# Side-chain changes in a minibinder against cysteine protease YraA

Target, cysteine protease YraA: MAAKILLVTGDAAESLEVLYPYQRLREEGYEVQIAAPSRKTLRLVVHDFEEGFDTYTEKPGYTLPADLAFSEVDPGQYAALVIPGGRAPEYLRNDPELRKICKAFFDADKPVAQICHGPLLTAAVGGLSGRRVTAYPALEPDMQAAGAEYQDAEVVVDGTLISSRAWPDHPAWMREFLAVLRVKAPVV

Starting minibinder: NLSPARRARLEKELARLEEMLAELQQMLAEVLKNPGSPEAQRQIARIREAISLQQERMAKIRAELA

Computed backbone of the complex, before any changes:
Amino acid sequence: MAAKILLVTGDAAESLEVLYPYQRLREEGYEVQIAAPSRKTLRLVVHDFEEGFDTYTEKPGYTLPADLAFSEVDPGQYAALVIPGGRAPEYLRNDPELRKICKAFFDADKPVAQICHGPLLTAAVGGLSGRRVTAYPALEPDMQAAGAEYQDAEVVVDGTLISSRAWPDHPAWMREFLAVLRVKAPVV
Amino acid sequence: NLSPARRARLEKELARLEEMLAELQQMLAEVLKNPGSPEAQRQIARIREAISLQQERMAKIRAELA
Repeated sequence: MAAKILLVTGDAAESLEVLYPYQRLREEGYEVQIAAPSRKTLRLVVHDFEEGFDTYTEKPGYTLPADLAFSEVDPGQYAALVIPGGRAPEYLRNDPELRKICKAFFDADKPVAQICHGPLLTAAVGGLSGRRVTAYPALEPDMQAAGAEYQDAEVVVDGTLISSRAWPDHPAWMREFLAVLRVKAPVV
Repeated sequence: NLSPARRARLEKELARLEEMLAELQQMLAEVLKNPGSPEAQRQIARIREAISLQQERMAKIRAELA
């Protein structure tokens, strides 16, 4: 079984939320491909949580080449989806090709790992109605408006949908996602 | 205690796991034709683990649907 994972992102995605799952999943033997609105070198950001600041800070982060454009993606070739956060989901959620891709993973009940602001995309495609999720905490009203049950926890597992809040929760996020992948998309 | 939506998702998951289990069993039978190399032994071990995990999940789903 070929086990390919699609990571959907763009400019201003959070550097750790892209690169940590990218490396961790490849360590486990998965092939990970990065899709973005176009083939280009993406400019990522760093979001940090500094004491006394009312929200996250933002600094320039790493650059990262995209492997393919959303228009080039065949969702049927991928076993699972990863949706990092940062600022990218704010505009990505409006991309019609990405919305079709995302909906295809939900329709097929394939594993989806989302984090931070990533749930803005899955909310936009109608994937969160009746689901248990977490997200960046400021998004609780948005999750509720999407019909989800929001839980403030480092990770929430709802079947094939795995959610976390932000990069400090990465160990729990990937632990639970990999547990689902070992059942639903084993590397053999 | 299951909502109709949750029941539908569990039934769909069970059906997909049954299909994957059949595929894994077929793959295991094929590798077992020539099992001697270290690579074949590692693949056999991975396939058997995947089968065990899928059967465990299927049992949990069936218990929840009961």

All structures here were modelled, so every effect on binding is a prediction rather than a measurement.

## A50M

The A50M candidate underperformed the parent, at this stage the starting design, by a wide margin in silico. Ala50, in the binder's second helix, had rested against target Pro186, whereas the methionine version could not be placed reliably on the target. The longer side chain probably had no room at this close contact.

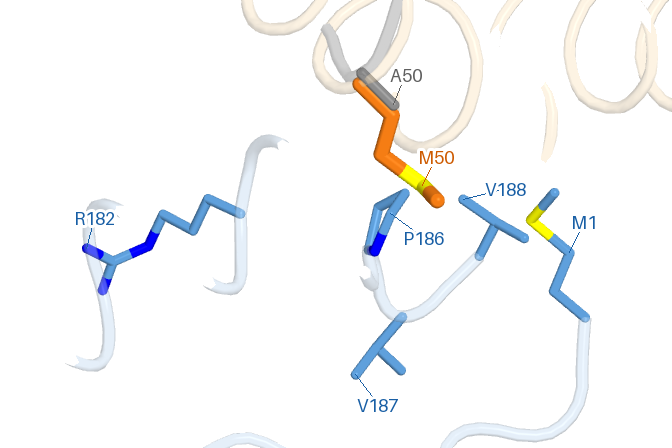
A50M laid onto the parent's pose near target Pro186, Val187 and Val188, with the old side chain in gray, the new one in orange and target residues in blue. These views use one predicted model apiece and draw its polar contacts as dashes; the text counts only contacts that most of the models share.

## R6S

R6S also underperformed heavily in silico. Arg6, early in the binder's first helix, had only grazed target Asp158, yet serine left the binding mode uncertain. Losing a positive charge near that aspartate may have mattered, although so faint a contact hardly accounted for the size of the drop.

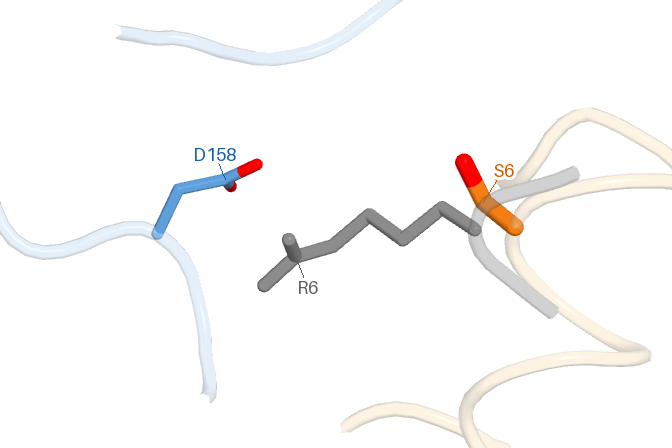
R6S superimposed on the parent's pose beside target Asp158.

## Q43Y

With Q43Y, the candidate greatly underperformed the parent in silico. Gln43 of the binder's second helix had been at the fringe of target Val188, and no convincing complex emerged with tyrosine. A rigid aromatic ring may have been hard to fit beside the end of the target chain.

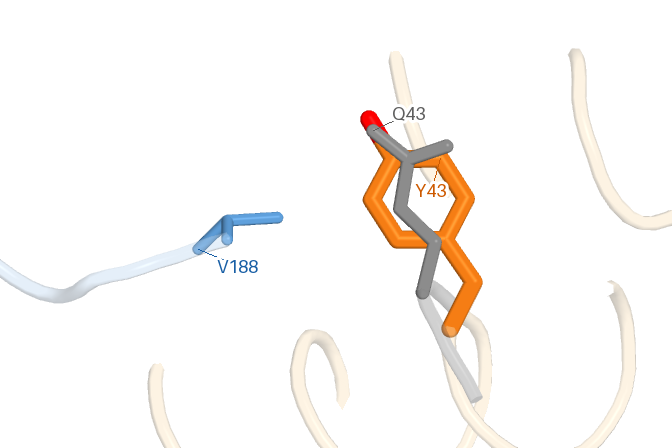
Q43Y next to target Val188.

## L24D

L24D underperformed severely in silico. Binder Leu24, in the first helix, had lain against target Met1 and Val188, while the aspartate candidate had no dependable placement. A likely cause was the cost of stripping water from a short, charged side chain against two nonpolar ones.

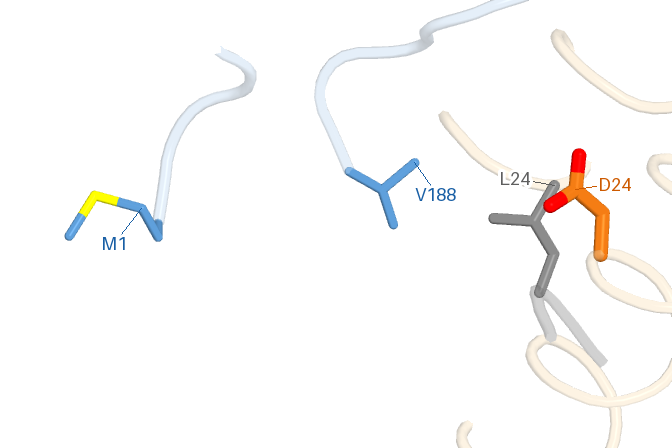
L24D with target Met1 and Val188.

## R6M

In silico, R6M underperformed the parent by a large margin. The marginal contact between binder Arg6 and target Asp158 gave way to a complex whose arrangement was unclear. Since long methionine fared as poorly as small serine, arginine's charged head group seemed more relevant than its length, though the contacts did not establish this.

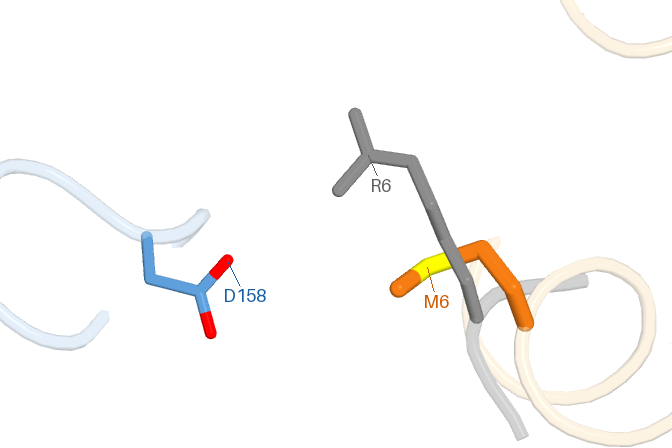
R6M overlaid on the parent's pose near target Asp158.

## M27K

M27K roughly matched the parent in silico and was not kept. At this position in the binder's first helix, methionine and lysine both leaned on target Val188. Lysine's hydrocarbon stem presumably stood in for methionine while its charged tip could remain in water.

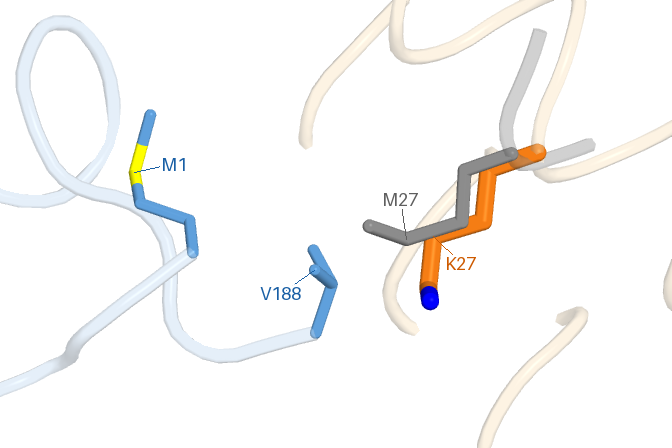
M27K alongside target Met1 and Val188.

## L24H

The L24H candidate outperformed the parent in silico and took its place. Where binder Leu24 had touched target Met1 and Val188, His24 settled against Pro186 and Val188. Elsewhere, binder Arg46 gained a hydrogen bond to the backbone of target Val188, and binder Arg9 lost its packing against target Arg131.

Unlike aspartate, histidine offers a flat, usually neutral ring, which may have suited the proline and valine of the target's C-terminal tail. The new backbone bond could also have contributed.

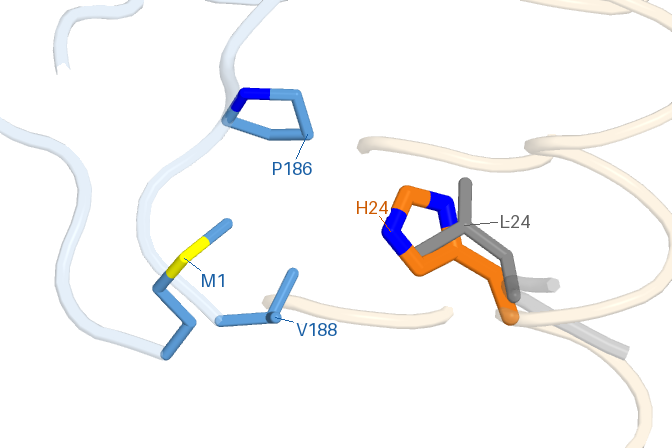
L24H among target Met1, Pro186 and Val188.

## L17H

Added to the His24 parent, L17H underperformed sharply in silico. Leu17 in the binder's first helix had made only glancing contact with target Val183, but its replacement left no trustworthy binding arrangement. The leucine may have supported packing between the binder's own helices, a job for which polar histidine is less suited.

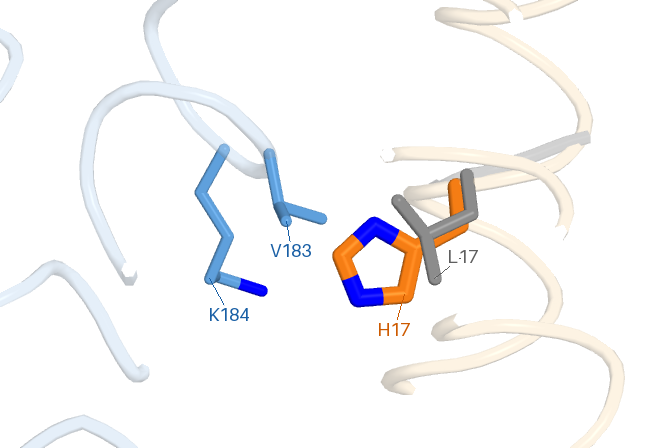
L17H placed on the parent's pose near target Val183 and Lys184.

## R16Q

R16Q outperformed the parent in silico and was carried forward with L24H. In the binder's first helix, Gln16 preserved arginine's hydrogen bond to the backbone of target Ala108 and added one to target Lys184. Binder Arg9 regained its packing against target Arg131, while binder Glu13 lost a salt bridge to Lys184.

A neutral amide can both donate and accept hydrogen bonds, which probably made it a better neighbor for the lysine than a positively charged arginine.

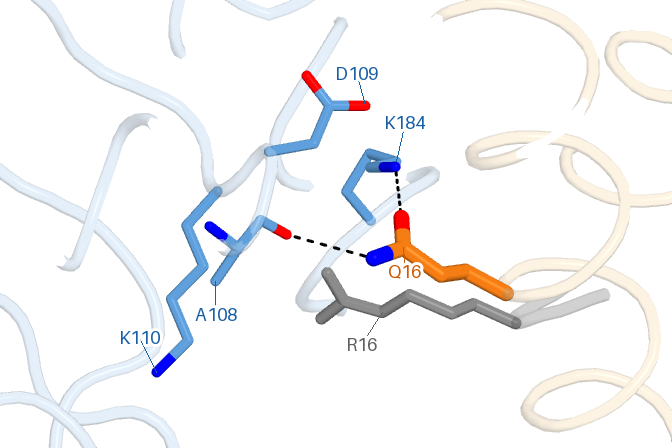
R16Q with target Ala108, Asp109, Lys110 and Lys184.

## M20Q

The M20Q change underperformed the new parent in silico. Binder Met20, in the first helix, had packed against target Lys184, and glutamine instead formed a hydrogen bond to that residue's backbone. The bond apparently did not repay the loss of nonpolar contact.

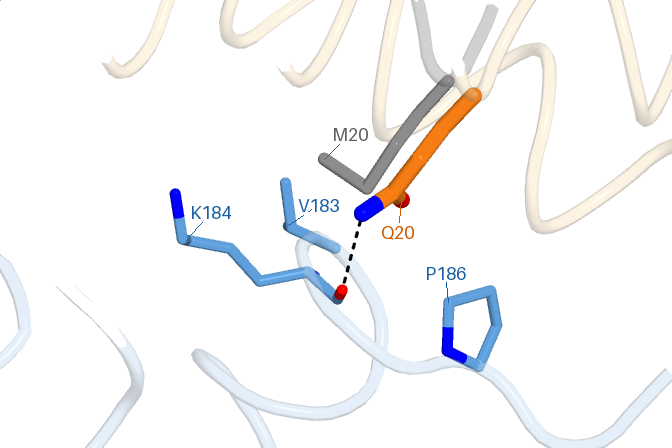
M20Q beside target Val183, Lys184 and Pro186.

## L17H on the R16Q+L24H parent

Repeated with Gln16 in place, L17H again underperformed by a wide margin in silico. Binder Leu17 still only brushed target Val183, and the histidine candidate again lacked a well-defined position on the target. The repeat suggested a need for leucine that its direct contacts did not explain.

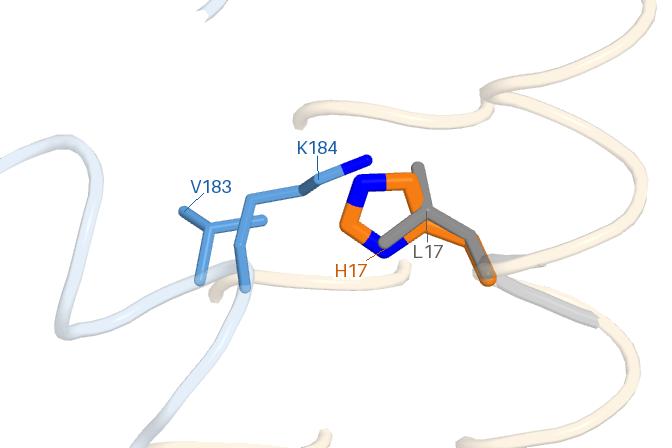
L17H laid onto the pose of the R16Q+L24H parent, with target Val183 and Lys184.

## A50L

A50L strongly underperformed the parent in silico. Binder Ala50 had sat against target Pro186, and leucine yielded no reliable model of the complex. With two larger nonpolar residues both faring badly here, lack of space was the simplest interpretation.

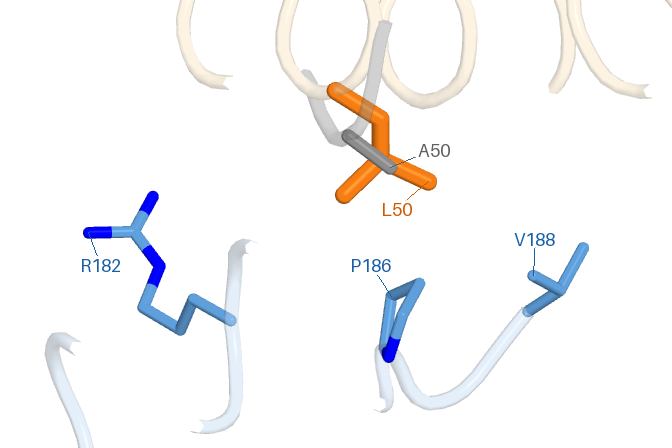
A50L near target Arg182, Pro186 and Val188.

## R9H

The candidate carrying R9H underperformed in silico. Arg9, in the binder's first helix, had packed against target Arg131 despite their shared positive charge, whereas His9 scarcely reached target Asp109. Two hydrogen bonds also disappeared, from binder Lys12 to the backbone of target Asp107 and from binder Gln16 to target Lys184. Arginine's reach may have steadied this stretch of helix enough to outweigh the repulsion.

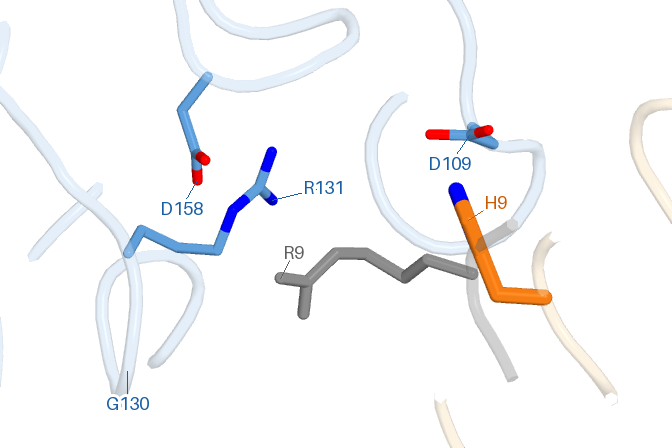
R9H with target Asp109, Gly130, Arg131 and Asp158.

## M20L

M20L outperformed the parent in silico and was retained alongside R16Q+L24H. Binder Leu20 lay against target Lys184 just as methionine had, so the contacts alone did not explain the gain. Leucine kept the nonpolar character that glutamine had lacked and, being less flexible than methionine, may have cost less to hold in place.

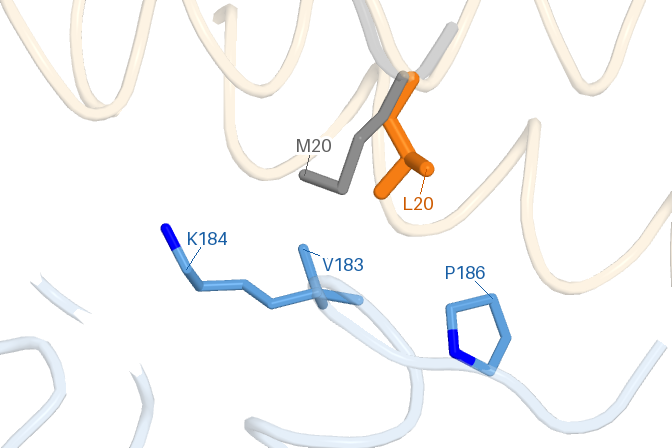
M20L next to target Val183, Lys184 and Pro186.

## K12R

K12R performed about level with the parent in silico and was set aside. Lys12 in the binder's first helix had hydrogen-bonded to the backbone of target Asp107 and touched Ala108. Arginine exchanged those contacts for a salt bridge with target Asp109, seemingly an even trade.

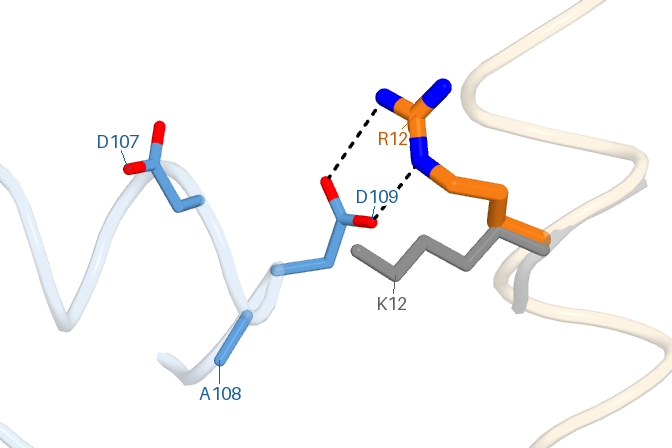
K12R beside target Asp107, Ala108 and Asp109.

## I47M

In silico, the I47M candidate underperformed the parent. Both side chains reached target Val188 from the binder's second helix, but with Met47 present, binder Met27 lost its own contact with that valine. Compact, branched isoleucine probably let the surrounding side chains fit together better.

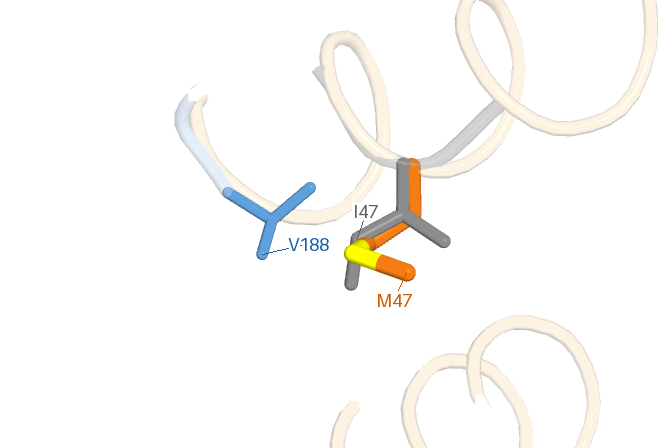
I47M against target Val188.

## R46Y

R46Y underperformed the parent drastically in silico. Arg46, in the binder's second helix, had both packed against target Val188 and hydrogen-bonded to its backbone, while tyrosine merely skimmed target Val187. A new salt bridge between binder Glu49 and target Arg182 did not make up the difference. A flexible, positively charged hydrogen-bond donor appeared much better matched to the target's last residue.

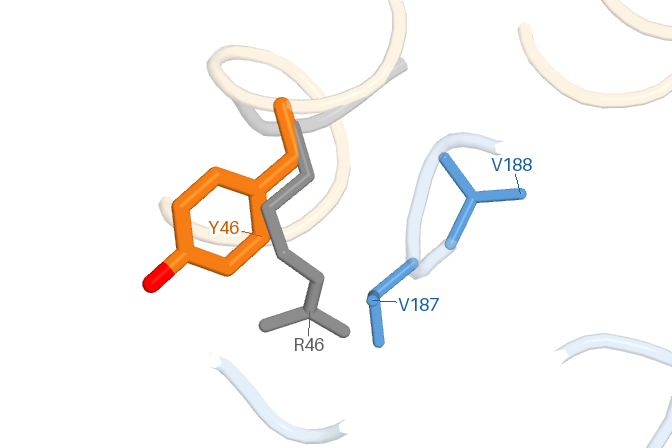
R46Y near target Val187 and Val188.

## Q43K

Q43K was roughly on a par with the parent in silico, so glutamine stayed. Binder Lys43 made fuller contact with target Val188 than Gln43 had, without an evident benefit. Taken with Q43Y, this suggested that the position tolerated flexible polar side chains more readily than a bulky ring.

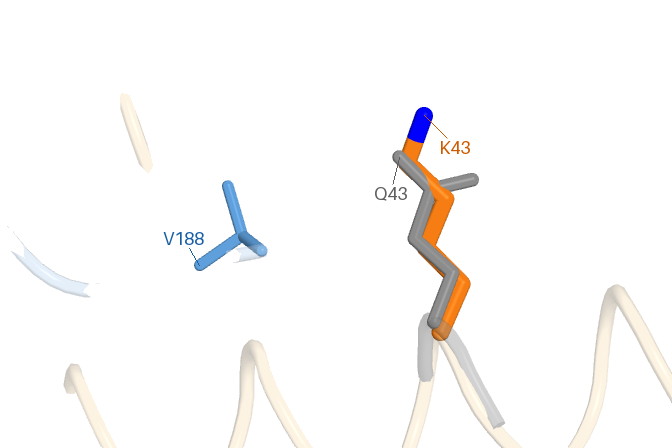
Q43K alongside target Val188.

## R16Q+M20L+L24H

The best design overall carried R16Q+M20L+L24H, all in the first helix. It far outperformed the starting design in silico, and its interface was predicted with confidence.

Final minibinder: NLSPARRARLEKELAQLEELLAEHQQMLAEVLKNPGSPEAQRQIARIREAISLQQERMAKIRAELA

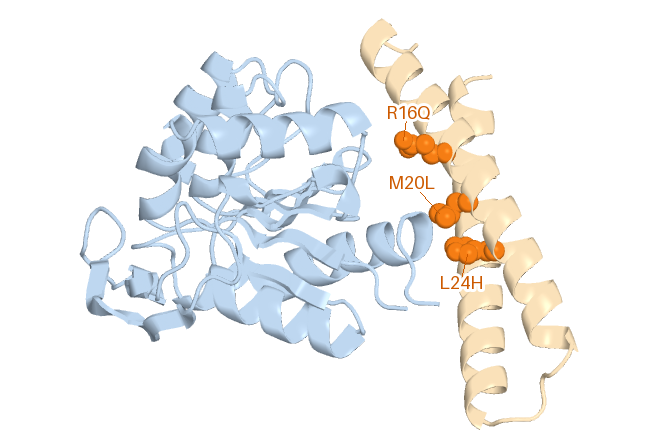
The whole final complex, with the target in pale blue, the binder in pale orange and the R16Q+M20L+L24H side chains as orange spheres.

## What the predictions favored against YraA

The predictions favored a binder whose two helices held the target's C-terminal stretch, from Arg182 to Val188. Binder His24, Met27, Arg46 and Ile47 gathered around target Val188. The preferred side chains there were a histidine ring at 24, a branched nonpolar residue at 47 and an arginine bonding to the backbone at 46, while position 27 accepted either methionine or lysine. Small Ala50 fitted against target Pro186. Binder Leu53 contacted target Arg182, and binder Gln54 and Arg57 met target Val183, but these positions were never varied.

Target Lys184 was best served by a neutral amide at binder position 16 and a nonpolar leucine at 20. Earlier in that helix, the models favored long basic side chains: arginine at 6 and 9, and lysine or arginine at 12.

The binder changes to avoid, by these predictions, were extra bulk at 50, aspartate at 24, tyrosine at 43 or 46, histidine at 17 and removal of Arg6. Smaller penalties came with histidine at 9, glutamine at 20 and methionine at 47. A new hydrogen bond or salt bridge brought no predicted gain when it came at the expense of existing packing.